The starting design was a 94-residue helical minibinder directed against the phosphocarrier protein HPr. All structures and outcomes described here reflect a computational prediction of the interface, and none was measured at the bench.

Target sequence: MKEVKAKVLAPEGLHARPAAVFVKTAQEFECEIEVRFGERSADAKSILSILSLGADHGACLVITADGVDEEQALEALTRVLTESTEGVLDSTREAGGSR

Starting binder sequence: SLSAEERAARENRRNLEDLRRIIELYKEIVKGVEGEDRERLESKIRVLERVVDRGEASSKEDVAMMGNEVYAEAKKFDEEGAEKVKRIIEELMQ

A model of the two together, with the target as the first chain:
Amino acid sequence: MKEVKAKVLAPEGLHARPAAVFVKTAQEFECEIEVRFGERSADAKSILSILSLGADHGACLVITADGVDEEQALEALTRVLTESTEGVLDSTREAGGSR
Amino acid sequence: SLSAEERAARENRRNLEDLRRIIELYKEIVKGVEGEDRERLESKIRVLERVVDRGEASSKEDVAMMGNEVYAEAKKFDEEGAEKVKRIIEELMQ
Repeated sequence: MKEVKAKVLAPEGLHARPAAVFVKTAQEFECEIEVRFGERSADAKSILSILSLGADHGACLVITADGVDEEQALEALTRVLTESTEGVLDSTREAGGSR
Repeated sequence: SLSAEERAARENRRNLEDLRRIIELYKEIVKGVEGEDRERLESKIRVLERVVDRGEASSKEDVAMMGNEVYAEAKKFDEEGAEKVKRIIEELMQ
């Protein structure tokens, strides 16, 4: 199990299109993935669950992945949140070389 | 001709119109549902309504994903109503 903090940098927040991309990305991995925003939590593989978070631009999320591909899942999902395929990491556990 | 932004906006509006049709069908289904099941379904429908009300950018694939997530639960209560939703999604994805 691994956990990272990530900010929603998409200007439109984790809504509609960005949320759908996030969920589709999460569905490509075998691990279980949970996203927390304040007191709310969501199954990363459920679009309605993710939309329910209400995570606007700038929201700070905690993403937890547990499974064989947990590291790859966290890296991919963090990239989706930043609009850049190079990724941006702002967690103390994150050391990715993206901008 | 239309700019790429104008074409994207028109496509988005059409996709959201299909999502609104899906929402109305689920609302009809939920009228026959009671208790916690009704509350759970209504909560999911409200999430979909926010997407439409905000005009959030949605591809046809996004609308299909959102519409399909309610389908299995809705089918338990009204199979014919849920099938109408499935047909809209199938036509959208053509």

The binder faced HPr with helices 2 and 3 and the loop between them. On helix 2, K44 and L48 rested against target L48, V47 met target L51, and R50 hydrogen-bonded to the backbone of that same L51. In the loop, E56 and A57 formed hydrogen bonds with the backbone of target A16 and R17, respectively, and S59 formed another with R17.

On helix 3, D62 made a salt bridge with target R17 and lay against target A20. Binder M65 covered target A20, V23, K24 and I47, while M66 reached target I47 and L51. Binder E69 hydrogen-bonded to target S46 and to the backbone of target I47 and L48. Each mutant was built from and compared with the best design so far, termed the reference.

## Mutant 1: D62->M + M65->S

The pair D62->M + M65->S reduced predicted binding. Methionine at 62 touched target A16 and A20 but gave up the salt bridge to R17. Serine at 65 only grazed target I47, where methionine had covered a broad patch. Losing either the charge pair or the nonpolar contact could have been responsible.

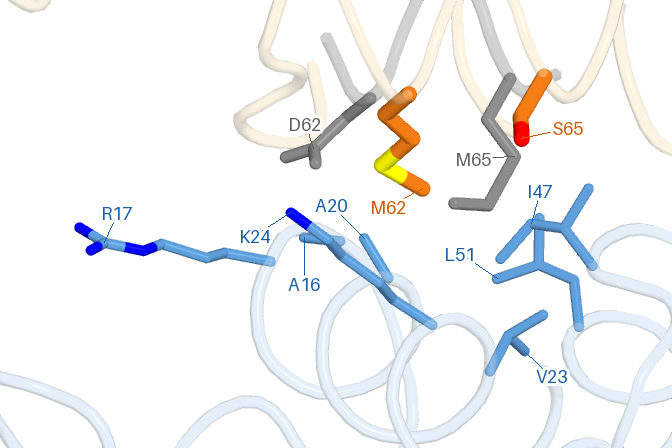
D62->M + M65->S near target A16, R17, A20, V23, K24 and I47, with old side chains in gray, new ones in orange and target residues in blue. These views use one predicted model apiece and draw its polar contacts as dashes; a bond that most other predictions lack is treated as absent in the text.

## Mutant 2: A57->V + E69->K

With A57->V + E69->K, the design scored far below the reference. It could not be placed reliably on HPr, so its new contacts were unknown. Lysine reversed the charge of a side chain that had hydrogen-bonded to target S46, I47 and L48, a plausible cause, although added bulk at 57, beside the backbone of target R17, may have contributed.

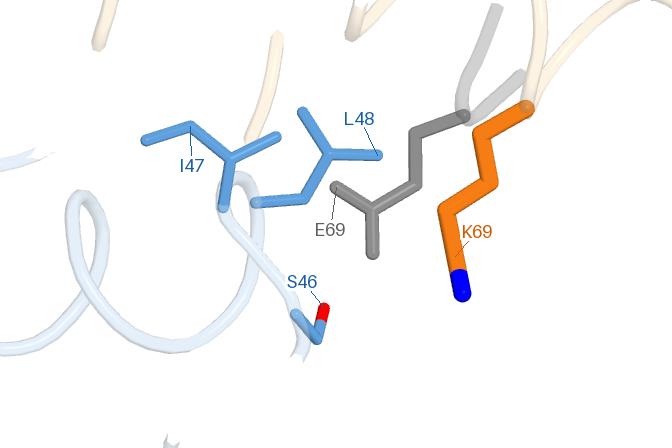
The E69->K change beside target S46, I47 and L48.

## Mutant 3: E69->M

Predicted affinity fell sharply with E69->M alone, and no dependable binding arrangement emerged. Glutamate had sat where a target helix begins, at I47 and L48. Backbone NH groups are typically exposed at such sites and suit a carboxylate. Methionine has similar reach but accepts hydrogen bonds poorly, suggesting that filling the space was not enough.

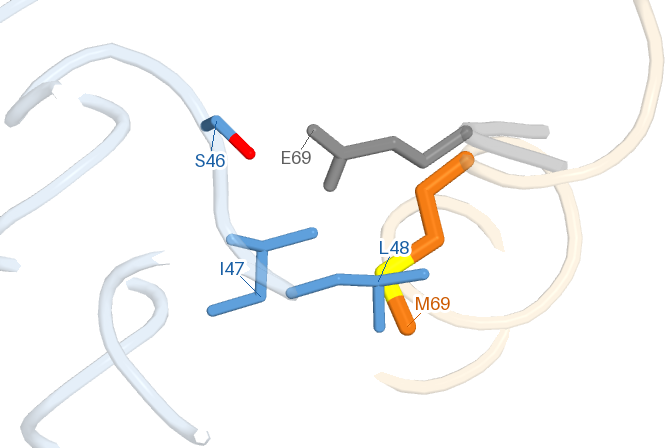
E69->M, overlaid on the earlier design's pose, with target S46, I47 and L48.

## Mutant 4: E69->I

The change E69->I greatly reduced predicted binding and again left the binder's placement uncertain. The branched hydrocarbon of isoleucine cannot replace the hydrogen bonds to target S46 and the adjoining backbone. Together with the lysine and methionine results, this pointed to the glutamate carboxylate as an anchor for the complex.

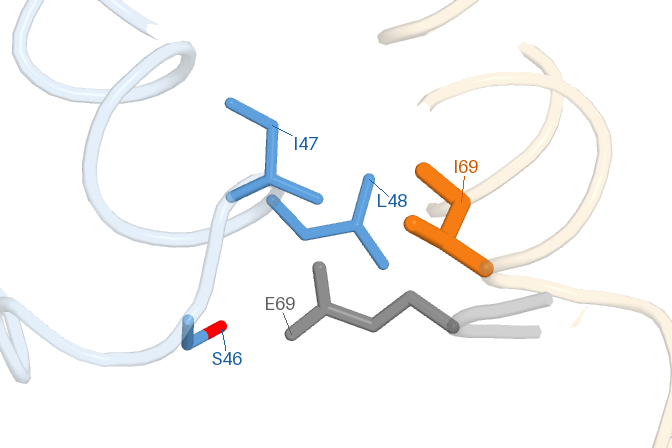
E69->I shown with target S46, I47 and L48.

## Mutant 5: R50->I

The R50->I mutant scored below the reference. Arginine had donated a hydrogen bond to the backbone of target L51, whereas the shorter, nonpolar isoleucine found no consistent partner. The salt bridge between binder D62 and target R17 also disappeared, so part of the cost may have arisen elsewhere in the interface.

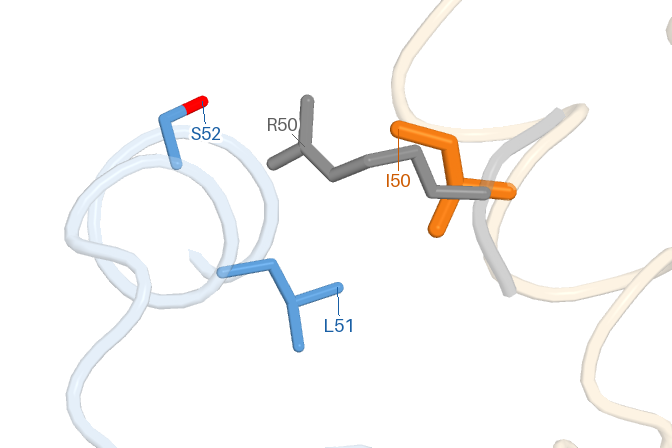
R50->I next to target L51 and S52.

## Mutant 6: M66->V

After M66->V, predicted affinity fell. Valine kept the contact with target I47 but no longer reached L51, probably because it is shorter and branches close to the backbone. A new contact between binder V47 and target S52 evidently did not compensate.

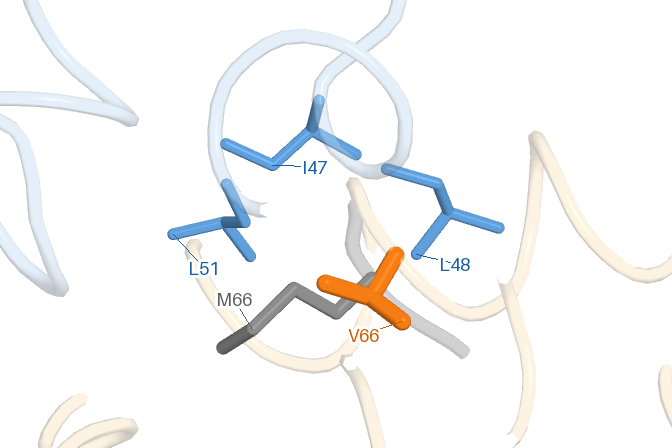
M66->V facing target I47, L48 and L51.

## Mutant 7: M65->I

Predicted binding was reduced by M65->I. Isoleucine still met target A20, K24 and I47 but lost V23, while binder V47 again gained target S52. As the position remained hydrophobic, the likelier explanation was the longer reach and flexibility of methionine.

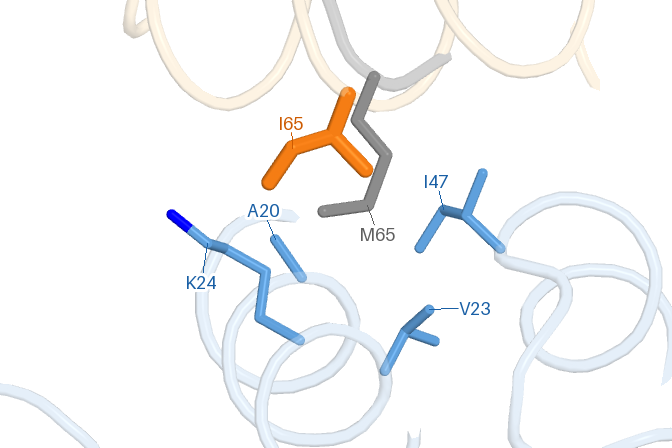
M65->I among target A20, V23, K24 and I47.

## Mutant 8: V47->I + D62->E

The combination V47->I + D62->E scored below the reference. The new binder isoleucine touched target L48 and S52 as well as L51, but binder L48 lost its contact with target L48. Glutamate at 62 preserved the salt bridge to target R17 and the contact with A20. Each change added one carbon, and either could have disturbed a close fit.

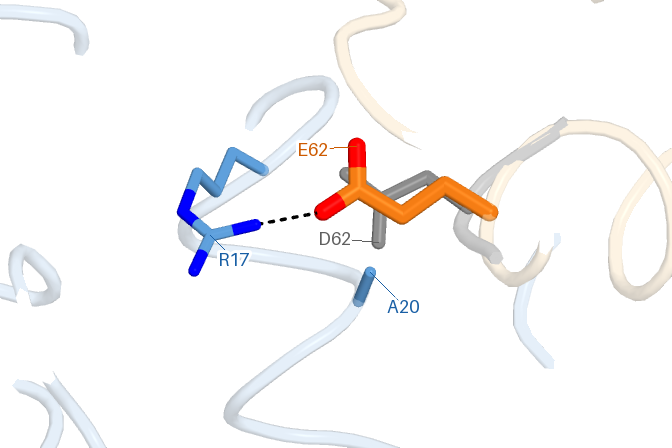
The D62->E change with target R17 and A20.

## Mutant 9: S59->M + K86->R

Predicted affinity rose with S59->M + K86->R, and this mutant became the reference. Position 59 exchanged a hydrogen bond to target R17 for packing against that residue, whose long side chain offers a surface that methionine can lie along. Position 86, on helix 4, had no persistent target contact before or after. The contacts made M59 the likelier contributor, but the changes were not tested separately, and both were carried forward.

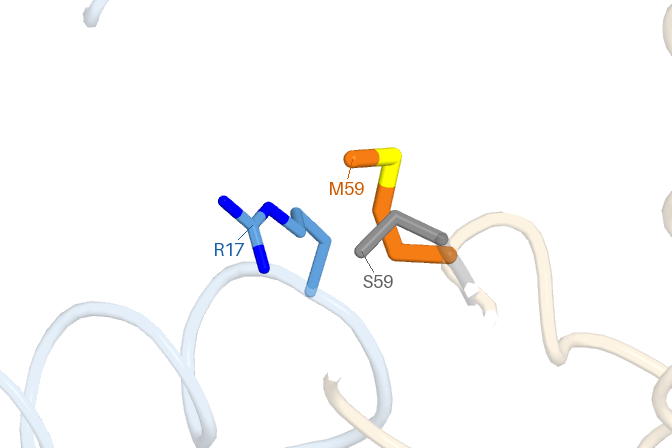
The S59->M change alongside target R17.

## Mutant 10: D62->N

The single change D62->N scored far below the new reference. Asparagine is close to aspartate in size but uncharged; it lost the salt bridge and only brushed target A16, R17 and A20. Binder L48 also parted from target L48. So large an effect from so similar a shape suggested that negative charge opposite target R17 mattered.

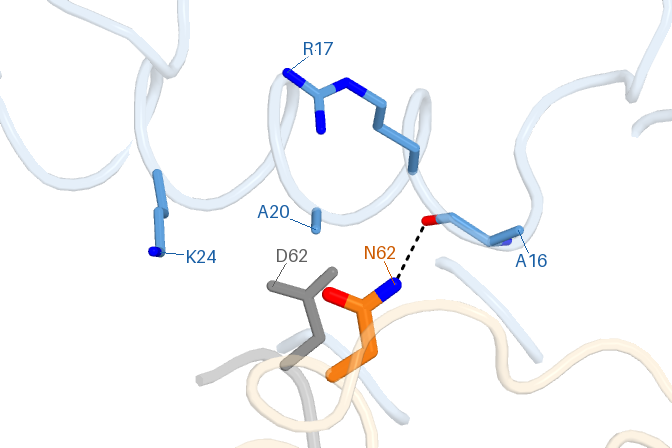
D62->N near target A16, R17, A20 and K24.

## Mutant 11: K44->F + M66->F

Introducing K44->F + M66->F strongly reduced predicted binding. Phenylalanine at 44 met target L48, as lysine had. Binder M66 spanned target I47, L48 and L51 in this reference, but F66 missed L48. Binder V47 also lost target L48, and D62 lost target A20. One or both rigid rings may have kept the surfaces from settling together.

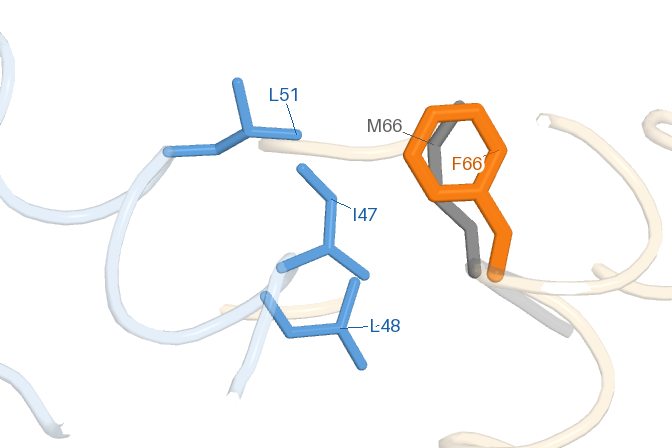
The M66->F change opposite target I47, L48 and L51.

## Mutant 12: V47->T

Predicted binding was improved by V47->T, which joined M59 and R86 in the reference. Valine had by now contacted target L48, L51 and S52, and threonine retained only L51 and S52. Threonine keeps the branched shape while adding a hydroxyl that might suit a neighboring serine. No new hydrogen bond was seen, however, and the contacts did not explain the gain.

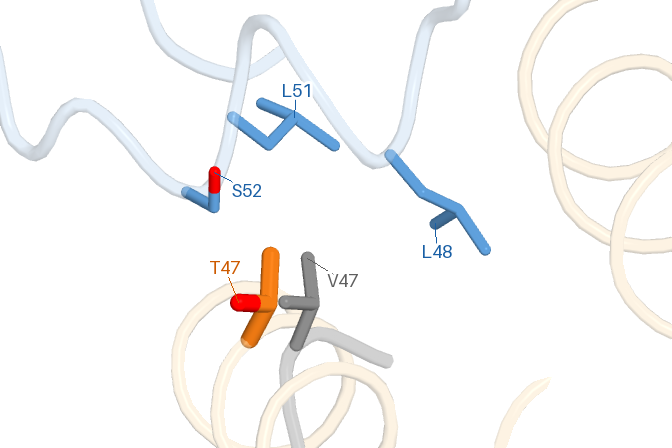
V47->T beside target L48, L51 and S52.

## Mutant 13: M59->Q + M66->I

With M59->Q + M66->I, predicted affinity fell. Glutamine stayed against target R17, while isoleucine kept target I47 and L51 but lost L48. Contacts appeared between binder V51 and target L51 and between binder E56 and target A16, without making up the difference. Narrower coverage at 66 matched the earlier pattern, although an effect of Q59 could not be excluded.

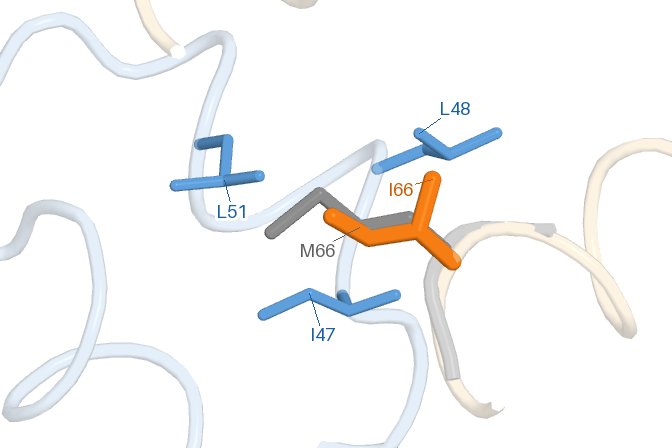
The M66->I change with target I47, L48 and L51.

## Mutant 14: R50->T + V70->Y

The R50->T + V70->Y mutant scored far below the reference, and its position on HPr was unresolved. In this reference, R50 only skimmed target L51 and S52, and V70 only skimmed target L48, so lost contacts explained little. The large tyrosine might have crowded target L48 next to binder E69, but replacing R50 had also been costly earlier.

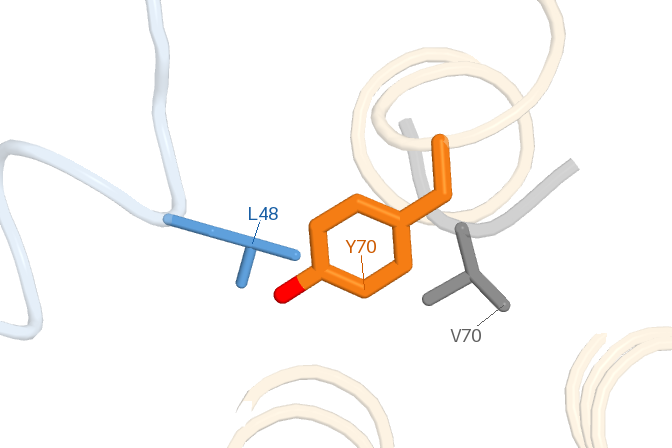
The V70->Y change near target L48.

## Mutant 15: M66->L

The change M66->L reduced predicted binding. Leucine held target I47 and L48 but not L51. Every replacement tried at 66 had thus dropped part of the patch that methionine covered, suggesting that a flexible, unbranched chain fitted this surface best.

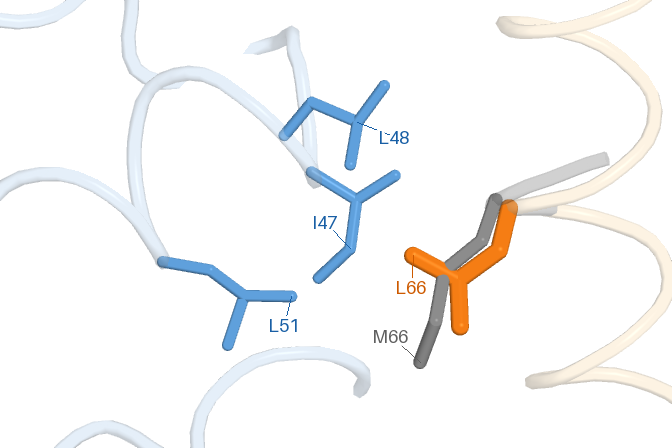
M66->L facing target I47, L48 and L51.

## Mutant 16: E56->F + D62->V

Predicted affinity fell steeply with E56->F + D62->V. Binder E56 had been in only marginal contact with target E12 and A16, and phenylalanine made no lasting contact. Valine at 62 touched target A16 instead of R17 and A20. Binder T47 gained target L48 and binder E61 formed a salt bridge with target K24, hinting at a shifted binder. Loss of the R17 charge pair was a likely factor, given D62->N, though F56 may have added to it.

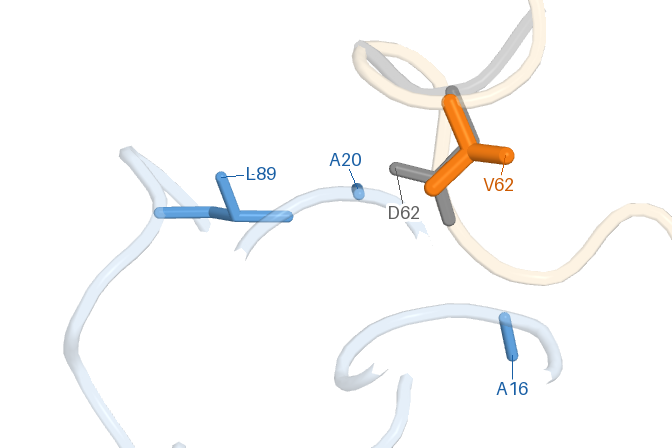
D62->V, with the old binder overlaid on the new pose, near target A16, A20 and L89.

## Final design and interface preferences

The best design overall was mutant 12, carrying V47->T + S59->M + K86->R. It scored far above the starting design, and its interface was predicted with confidence.

Final binder sequence: SLSAEERAARENRRNLEDLRRIIELYKEIVKGVEGEDRERLESKIRTLERVVDRGEASMKEDVAMMGNEVYAEAKKFDEEGAEKVRRIIEELMQ

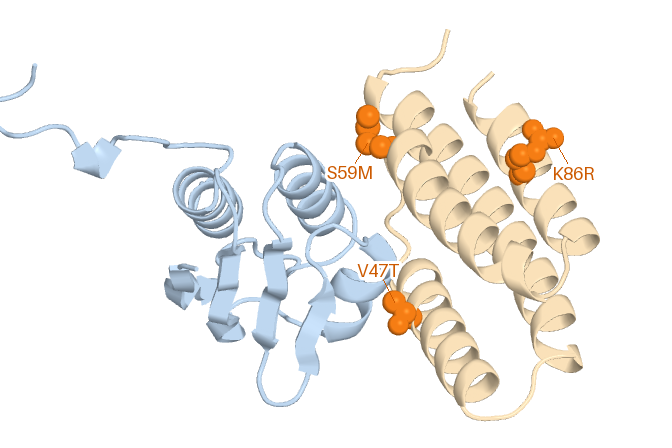
The whole final complex, with HPr in pale blue, the binder in pale orange and side chains that differ from the start as orange spheres.

The predictions favored two acidic anchors flanking a pair of methionines on binder helix 3. Glutamate at 69 engaged target S46 and the backbone of I47 and L48, while aspartate at 62 paired with target R17. Between them, long, flexible hydrophobic side chains were preferred, with M65 against target V23 and I47, and M66 across target I47, L48 and L51.

Around this core, the predictions favored threonine over valine at binder position 47, beside target L51 and S52. Methionine at 59 lay against target R17, though its apparent benefit was seen only together with R86. Binder K44 and L48 against target L48, and binder R54 against target H15, completed the interface.

The changes most clearly disfavored were removal of either carboxylate, branched replacements for M65 or M66, and isoleucine in place of R50. Aromatic residues at 44, 56, 66 and 70 all accompanied large falls in predicted affinity, but only in double mutants, so the case against each was less certain.